# Nanobody design against ribosomal protein bS6

The target is the bacterial small ribosomal subunit protein bS6.

Target sequence: MIIERRCRMHKYEAMVIVKPDLSDEDKKILFKQIDDAIVKNGGQITQSGVWAERRKLYFPIKKFMEGIYYLSAFTAPAAAVKEVRSIFRINENILRVLFTRMDN

Starting nanobody (each chain is numbered sequentially): EVQLVESGGGQVETGGSLRLSCQASGSIFGIFLMAWFRQRPGKEREFVATIISSDGETTYGSSVKGRFTISRDNAKSTVYLQMNSLKPEDTAVYYCYALSVYGDSWGQGTQVTVSS

All structures and binding effects described here come from computation rather than measurement.

Mutant 1. L33V+L99I likely makes the nanobody a much looser binder than the starting design. In CDR1, V33 keeps the leucine's contact with target Y58 and adds target L98. In CDR3, L99 rests against target W51, whereas I99 meets target Y58 instead. Both new side chains branch close to the backbone, and the loss of the tryptophan contact may be part of the cost. The starting design remains the running best.

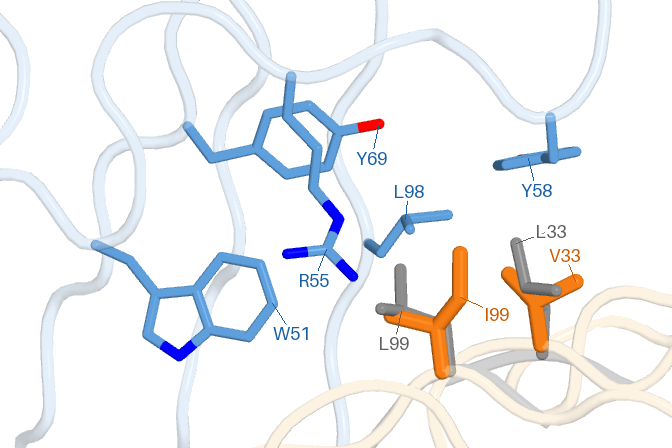
L33V+L99I near target W51, Y58 and L98, with old side chains in gray, new ones in orange and target residues in blue. In every panel, a dashed line is a polar contact in that particular model; the description keeps to bonds found in a majority of the models.

Mutant 2. F29Y+L33F+V101H is predicted to stabilize the complex with the target. In CDR3, H101 trades the valine's contact with target M102 for hydrogen bonds to target E13 and, through the backbone, target W51. A polar ring plausibly suits that glutamate better than valine does. F33 spans target Y58 and L98, while Y29 stays against target N104 but loses a backbone hydrogen bond to target T100. All three mutations are carried forward, their separate shares unknown.

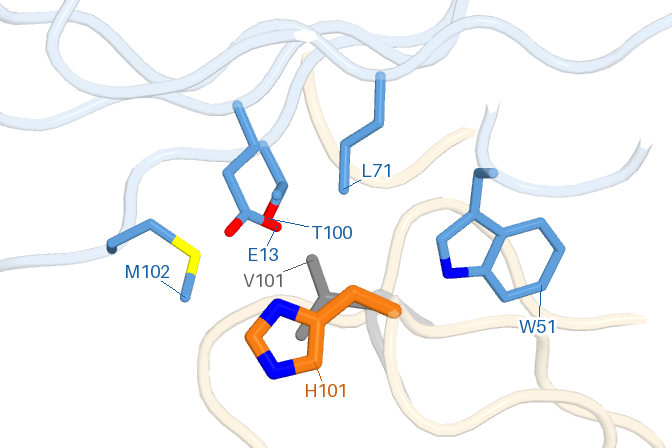
V101H with target E13, W51, L71 and M102.

Mutant 3. For the binder carrying F32W+S54F, the modelled association is disfavored relative to the running best. Binder F32, in CDR1, lies across target strand residues E13, M15, L71, L98, F99 and T100. The larger W32 gains target W51 but loses F99, and binder H101 loses some of its contact with target E13 and W51, which suggests crowding. In CDR2, F54 reaches target V81 but cannot make the serine's hydrogen bond to target R85.

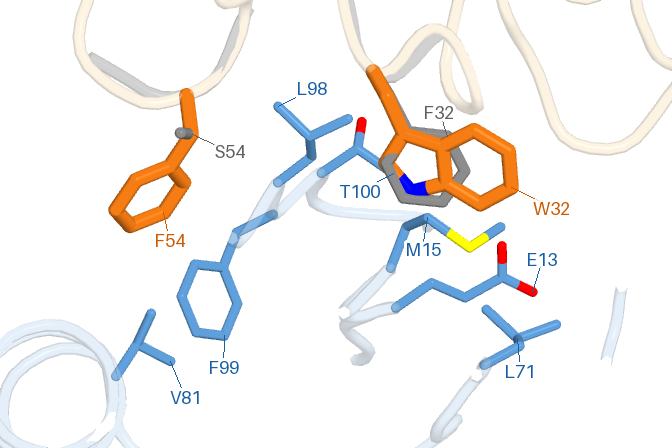
F32W+S54F among target E13, M15, L71, V81, L98 and F99.

Mutant 4. Y29S+F33L+H101V likely loosens binding relative to the running best. Binder S29 gives up the tyrosine's contact with target N104 and forms a backbone hydrogen bond to target T100. L33 touches the same target residues as the phenylalanine. V101 keeps the backbone bond to target W51 and regains target M102, but cannot hydrogen-bond to target E13. This fits a useful role for the histidine, without isolating it.

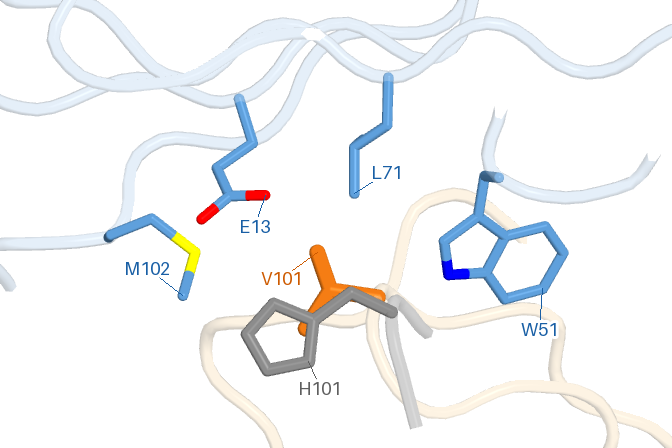
H101V with target E13, W51 and M102.

Mutant 5. The computed effect of F33H+D55N is a less stable complex. Binder H33, smaller and more polar than phenylalanine, leaves target Y58 and only grazes L98. In CDR2, D55 forms a salt bridge with R89 on a target helix, whereas the neutral N55 simply rests against target R85. Weaker hydrophobic packing and the missing charge could each contribute.

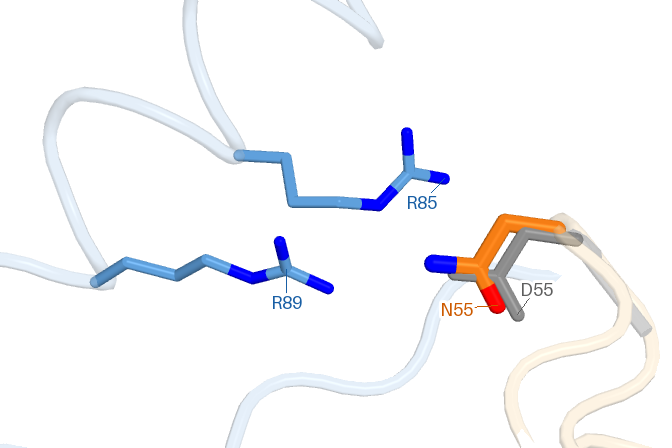
D55N beside target R85 and R89.

Mutant 6. With S54K+D104L, the predicted association is strongly disfavored relative to the running best. Binder K54 lies against target V81 and F99, but replaces the hydrogen bond to target R85 with a positive charge near that arginine. In CDR3, L104 touches target R55 and Y58 but loses the aspartate's salt bridge to R55. Both changes make the binder more positive opposite target arginines, a cost that a new salt bridge from binder D55 to target R85 apparently cannot offset.

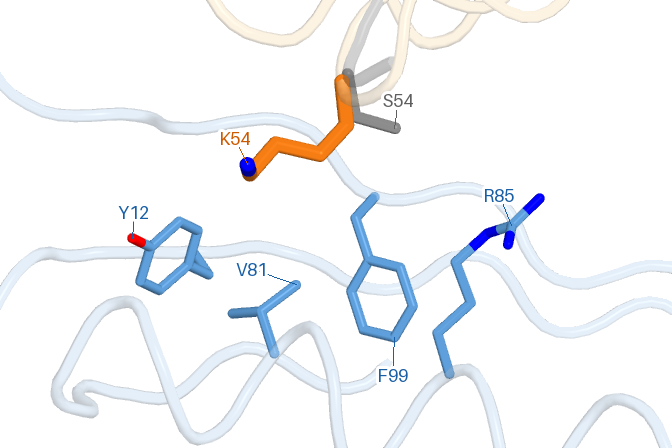
S54K with target V81, R85 and F99.

Mutant 7. F32V+D104Q likely makes the binder far looser than the running best. The mutant has no reliably modelled placement on the target, so its contacts are unknown. Valine is presumably too small to cover the target strands as binder F32 does, and glutamine lacks the charge that pairs binder D104 with target R55.

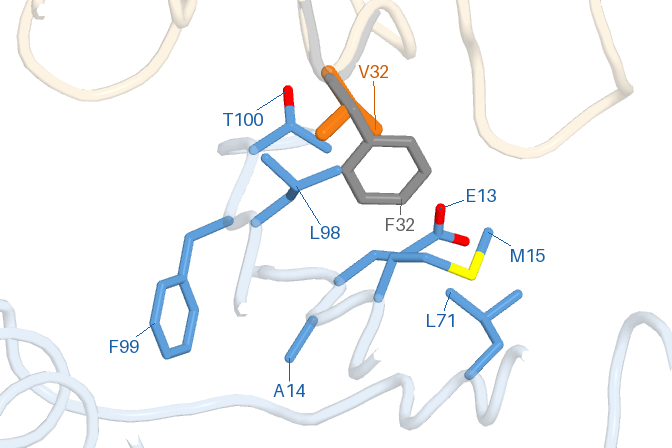
F32V, laid onto the earlier design's pose, with target E13, M15, L71, L98 and F99.

Mutant 8. T50A+I52A is expected to stabilize the complex. Both mutations shorten side chains in CDR2. Binder T50 only brushes target F59, whereas A50 sits against target Y58, and A52 keeps little of the isoleucine's contact with target L98. Elsewhere, binder D55 adds a salt bridge to target R85, and binder Y29 a hydrogen bond to target N104. Removing bulk may let the binder settle into a better fit. Both alanines join the running best.

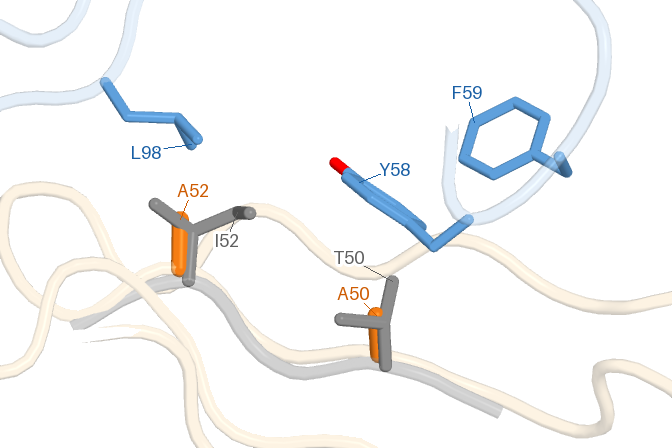
T50A+I52A with target Y58, F59 and L98.

Mutant 9. For the binder carrying F33Y+L99F, the computed association is about on par with the running best. Binder F99 extends well beyond the leucine's contact with target W51, reaching target M15, R55, Y69 and L98. However, binder Y33 loses target Y58, and binder F32 loses target L71. Gains and losses may cancel, so a longer reach need not mean a better design. Neither mutation is kept.

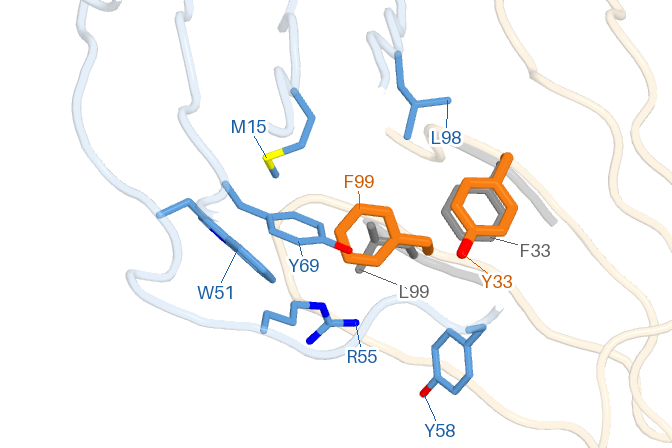
F33Y+L99F among target M15, W51, R55, Y58, Y69 and L98.

Mutant 10. I31L+S54R likely yields a much looser binder than the running best. In CDR1, L31 preserves the backbone hydrogen bond to target T100. Binder R54 still touches target F99, but loses the hydrogen bond to target R85 and brings its charge close to target R101. Binder D55 also loses its salt bridge to target R89, and binder F32 its contact with target A14. Bulk and repulsion at position 54 are the more apparent explanation.

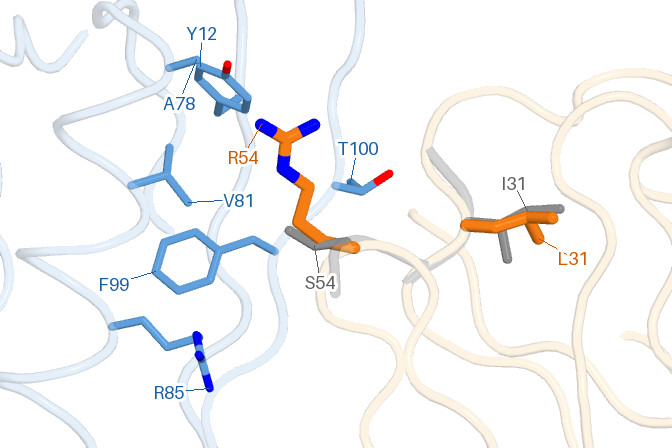
I31L+S54R with target V81, R85, F99 and T100.

Mutant 11. F32Y+F33I is predicted to destabilize the complex. Binder Y32 gains a hydrogen bond to target E13 but loses contact with target A14 and L71, while I33 still meets target Y58 and L98. The added hydroxyl may shift the ring off part of its largely hydrophobic seat, and binder H101 already provides a partner for that glutamate in the running best.

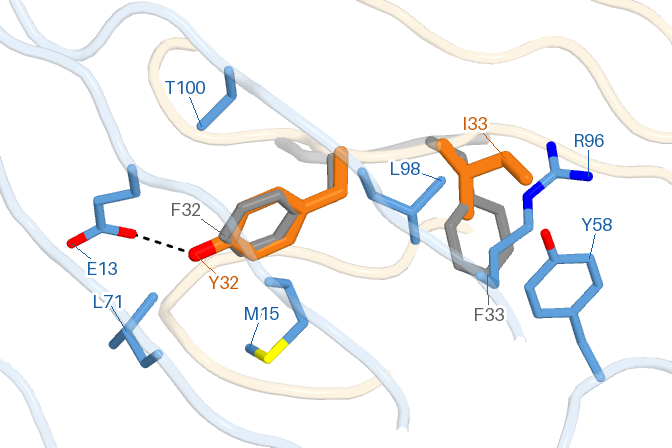
F32Y+F33I with target E13, M15, Y58, L71 and L98.

Mutant 12. With S100T+Y102R, the modelled association is favored over the running best. Both positions are in the binder's CDR3, and both make only glancing contact with target W51 before and after. The contacts do not explain the gain, although an effect on loop shape is conceivable. Both mutations are carried forward.

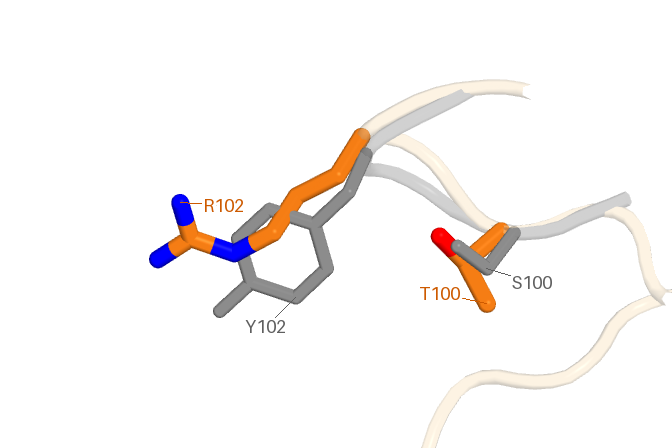
S100T+Y102R, with no target residue close enough to be drawn.

Mutant 13. I31L+F33Y+D55E likely makes the binder looser than the running best. Binder E55 retains the salt bridges to target R85 and R89, so the clearer changes are in CDR1. L31 loses the backbone hydrogen bond to target T100, and Y33 exchanges target Y58 for F59. Binder Y29 gains a backbone bond to target R101 but packs less against N104, and binder F32 leaves target A14. The loop seems to sit less well.

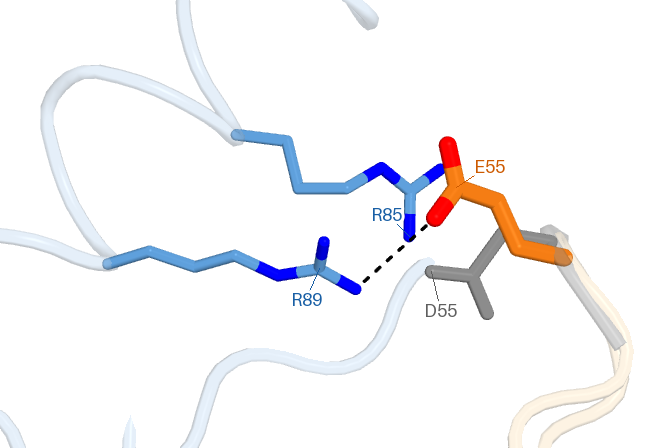
D55E beside target R85 and R89.

Mutant 14. The predicted effect of F32V+D104E is a far less stable complex. As in mutant 7, no dependable binding geometry emerges. Glutamate preserves the charge that binder D104 presents to target R55, yet this does not rescue the design. Suspicion falls on the shared loss of the binder's F32 ring, though the longer acid may also fit poorly.

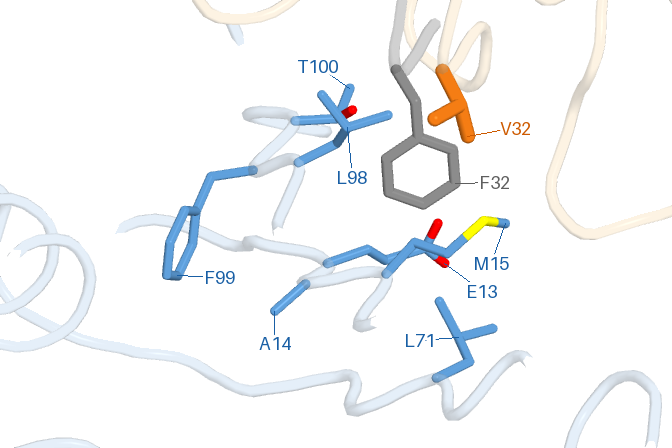
F32V with target E13, A14, M15, L71, L98 and F99.

Mutant 15. For the binder carrying F32L+S54L+D104S, the computed association is strongly disfavored relative to the running best. Binder L32 holds target M15, L98 and T100 but loses E13, A14, L71 and F99. L54 keeps target F99 without the hydrogen bond to target R85, and S104 reduces the salt bridge with target R55 to a hydrogen bond. Binder H101 now touches target L71, apparently too little to make up for these losses.

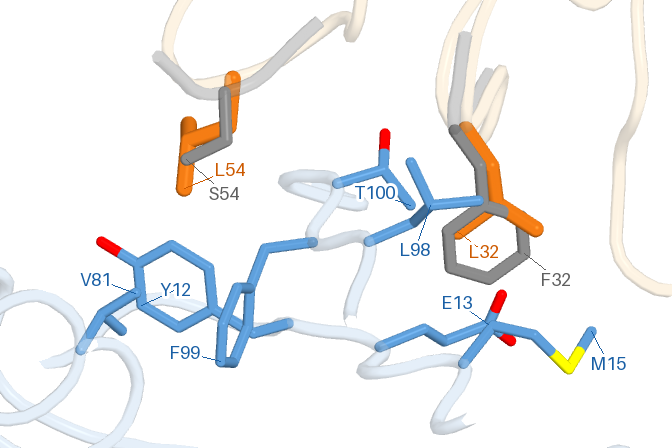
F32L+S54L with target E13, M15, V81, L98 and F99.

Mutant 16. Y29G+S54K+T59M likely loosens binding greatly relative to the running best. Binder G29 makes a backbone hydrogen bond to target T100, but loses the tyrosine's packing and hydrogen bond with target N104 and may leave CDR1 more flexible. K54 again gives up the bond to target R85. In CDR2, M59 adds target Y58 and R96 to the threonine's contact with target F59, which does not appear to compensate.

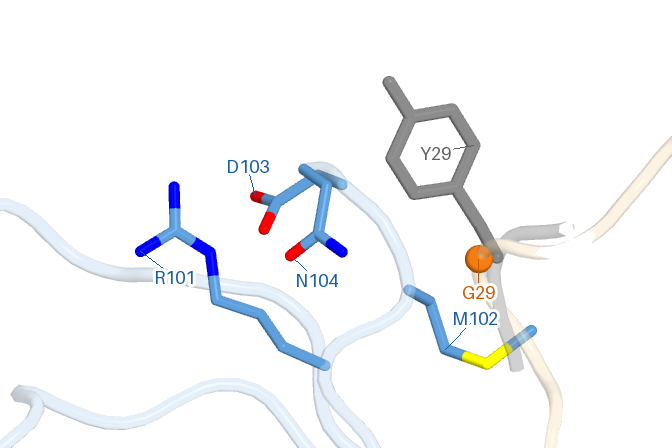
Y29G near target R101, M102, D103 and N104.

Mutant 17. Y29N+T59L+G103L is expected to destabilize the complex greatly. Binder N29 replaces the tyrosine's contacts with hydrogen bonds to the backbone of target M102 and N104, and rests against M102. L59 stays on target F59, but binder framework residue F47 loses target Y58. In CDR3, G103 skims target W51, whereas L103 finds no lasting partner. The contacts hardly account for so large a drop, and replacing the glycine may strain the loop.

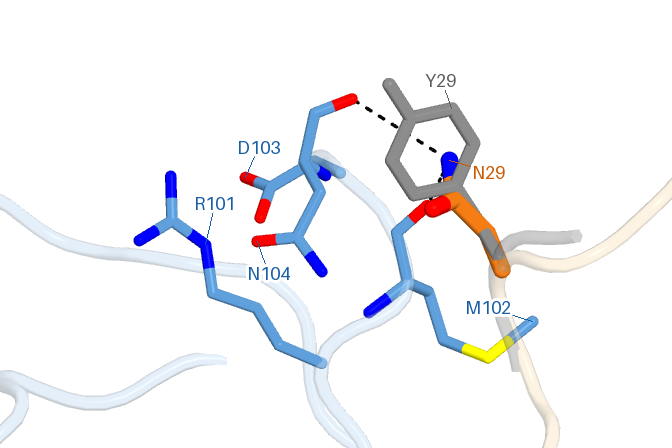
Y29N near target R101, M102, D103 and N104.

The best design overall is mutant 12, which carries F29Y+L33F+T50A+I52A+S100T+V101H+Y102R. It is predicted to bind far better than the starting design, and its interface is modelled with confidence.

Final sequence: EVQLVESGGGQVETGGSLRLSCQASGSIYGIFFMAWFRQRPGKEREFVAAIASSDGETTYGSSVKGRFTISRDNAKSTVYLQMNSLKPEDTAVYYCYALTHRGDSWGQGTQVTVSS

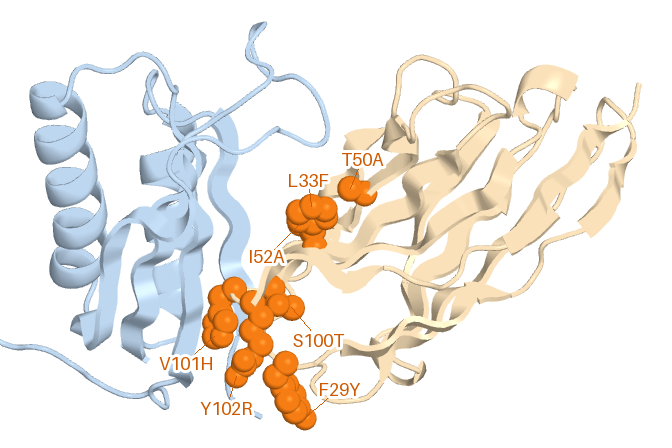
The whole final complex, with the target in pale blue, the binder in pale orange and side chains that differ from the start as orange spheres.

Because every mutant combines mutations, preferences at single positions are inferences. The predictions favor a binder centered on F32, whose ring covers the target strands around M15, L71, L98 and F99. Every mutant with a smaller, larger or more polar residue there fares worse. Beside it, they favor binder F33 against target Y58 and L98, with binder F47 and T59 meeting target F59. Backbone hydrogen bonds from binder G30 and I31 to target R101 and T100 secure CDR1.

Around this core, the predictions favor matched polar groups: binder H101 at target E13, binder Y29 at target N104, and a small hydroxyl side chain, binder S54, at target R85. The target's arginines call for acids, with binder D55 facing R85 and R89, binder E57 facing R89 and R96, and binder D104 facing R55. Alanines are favored together at binder positions 50 and 52, as is the unexplained pairing of binder T100 and R102. The changes to avoid, on these predictions, are bulk or positive charge at binder position 54, loss of the ring at 32, and removal of the negative charges at 55 and 104.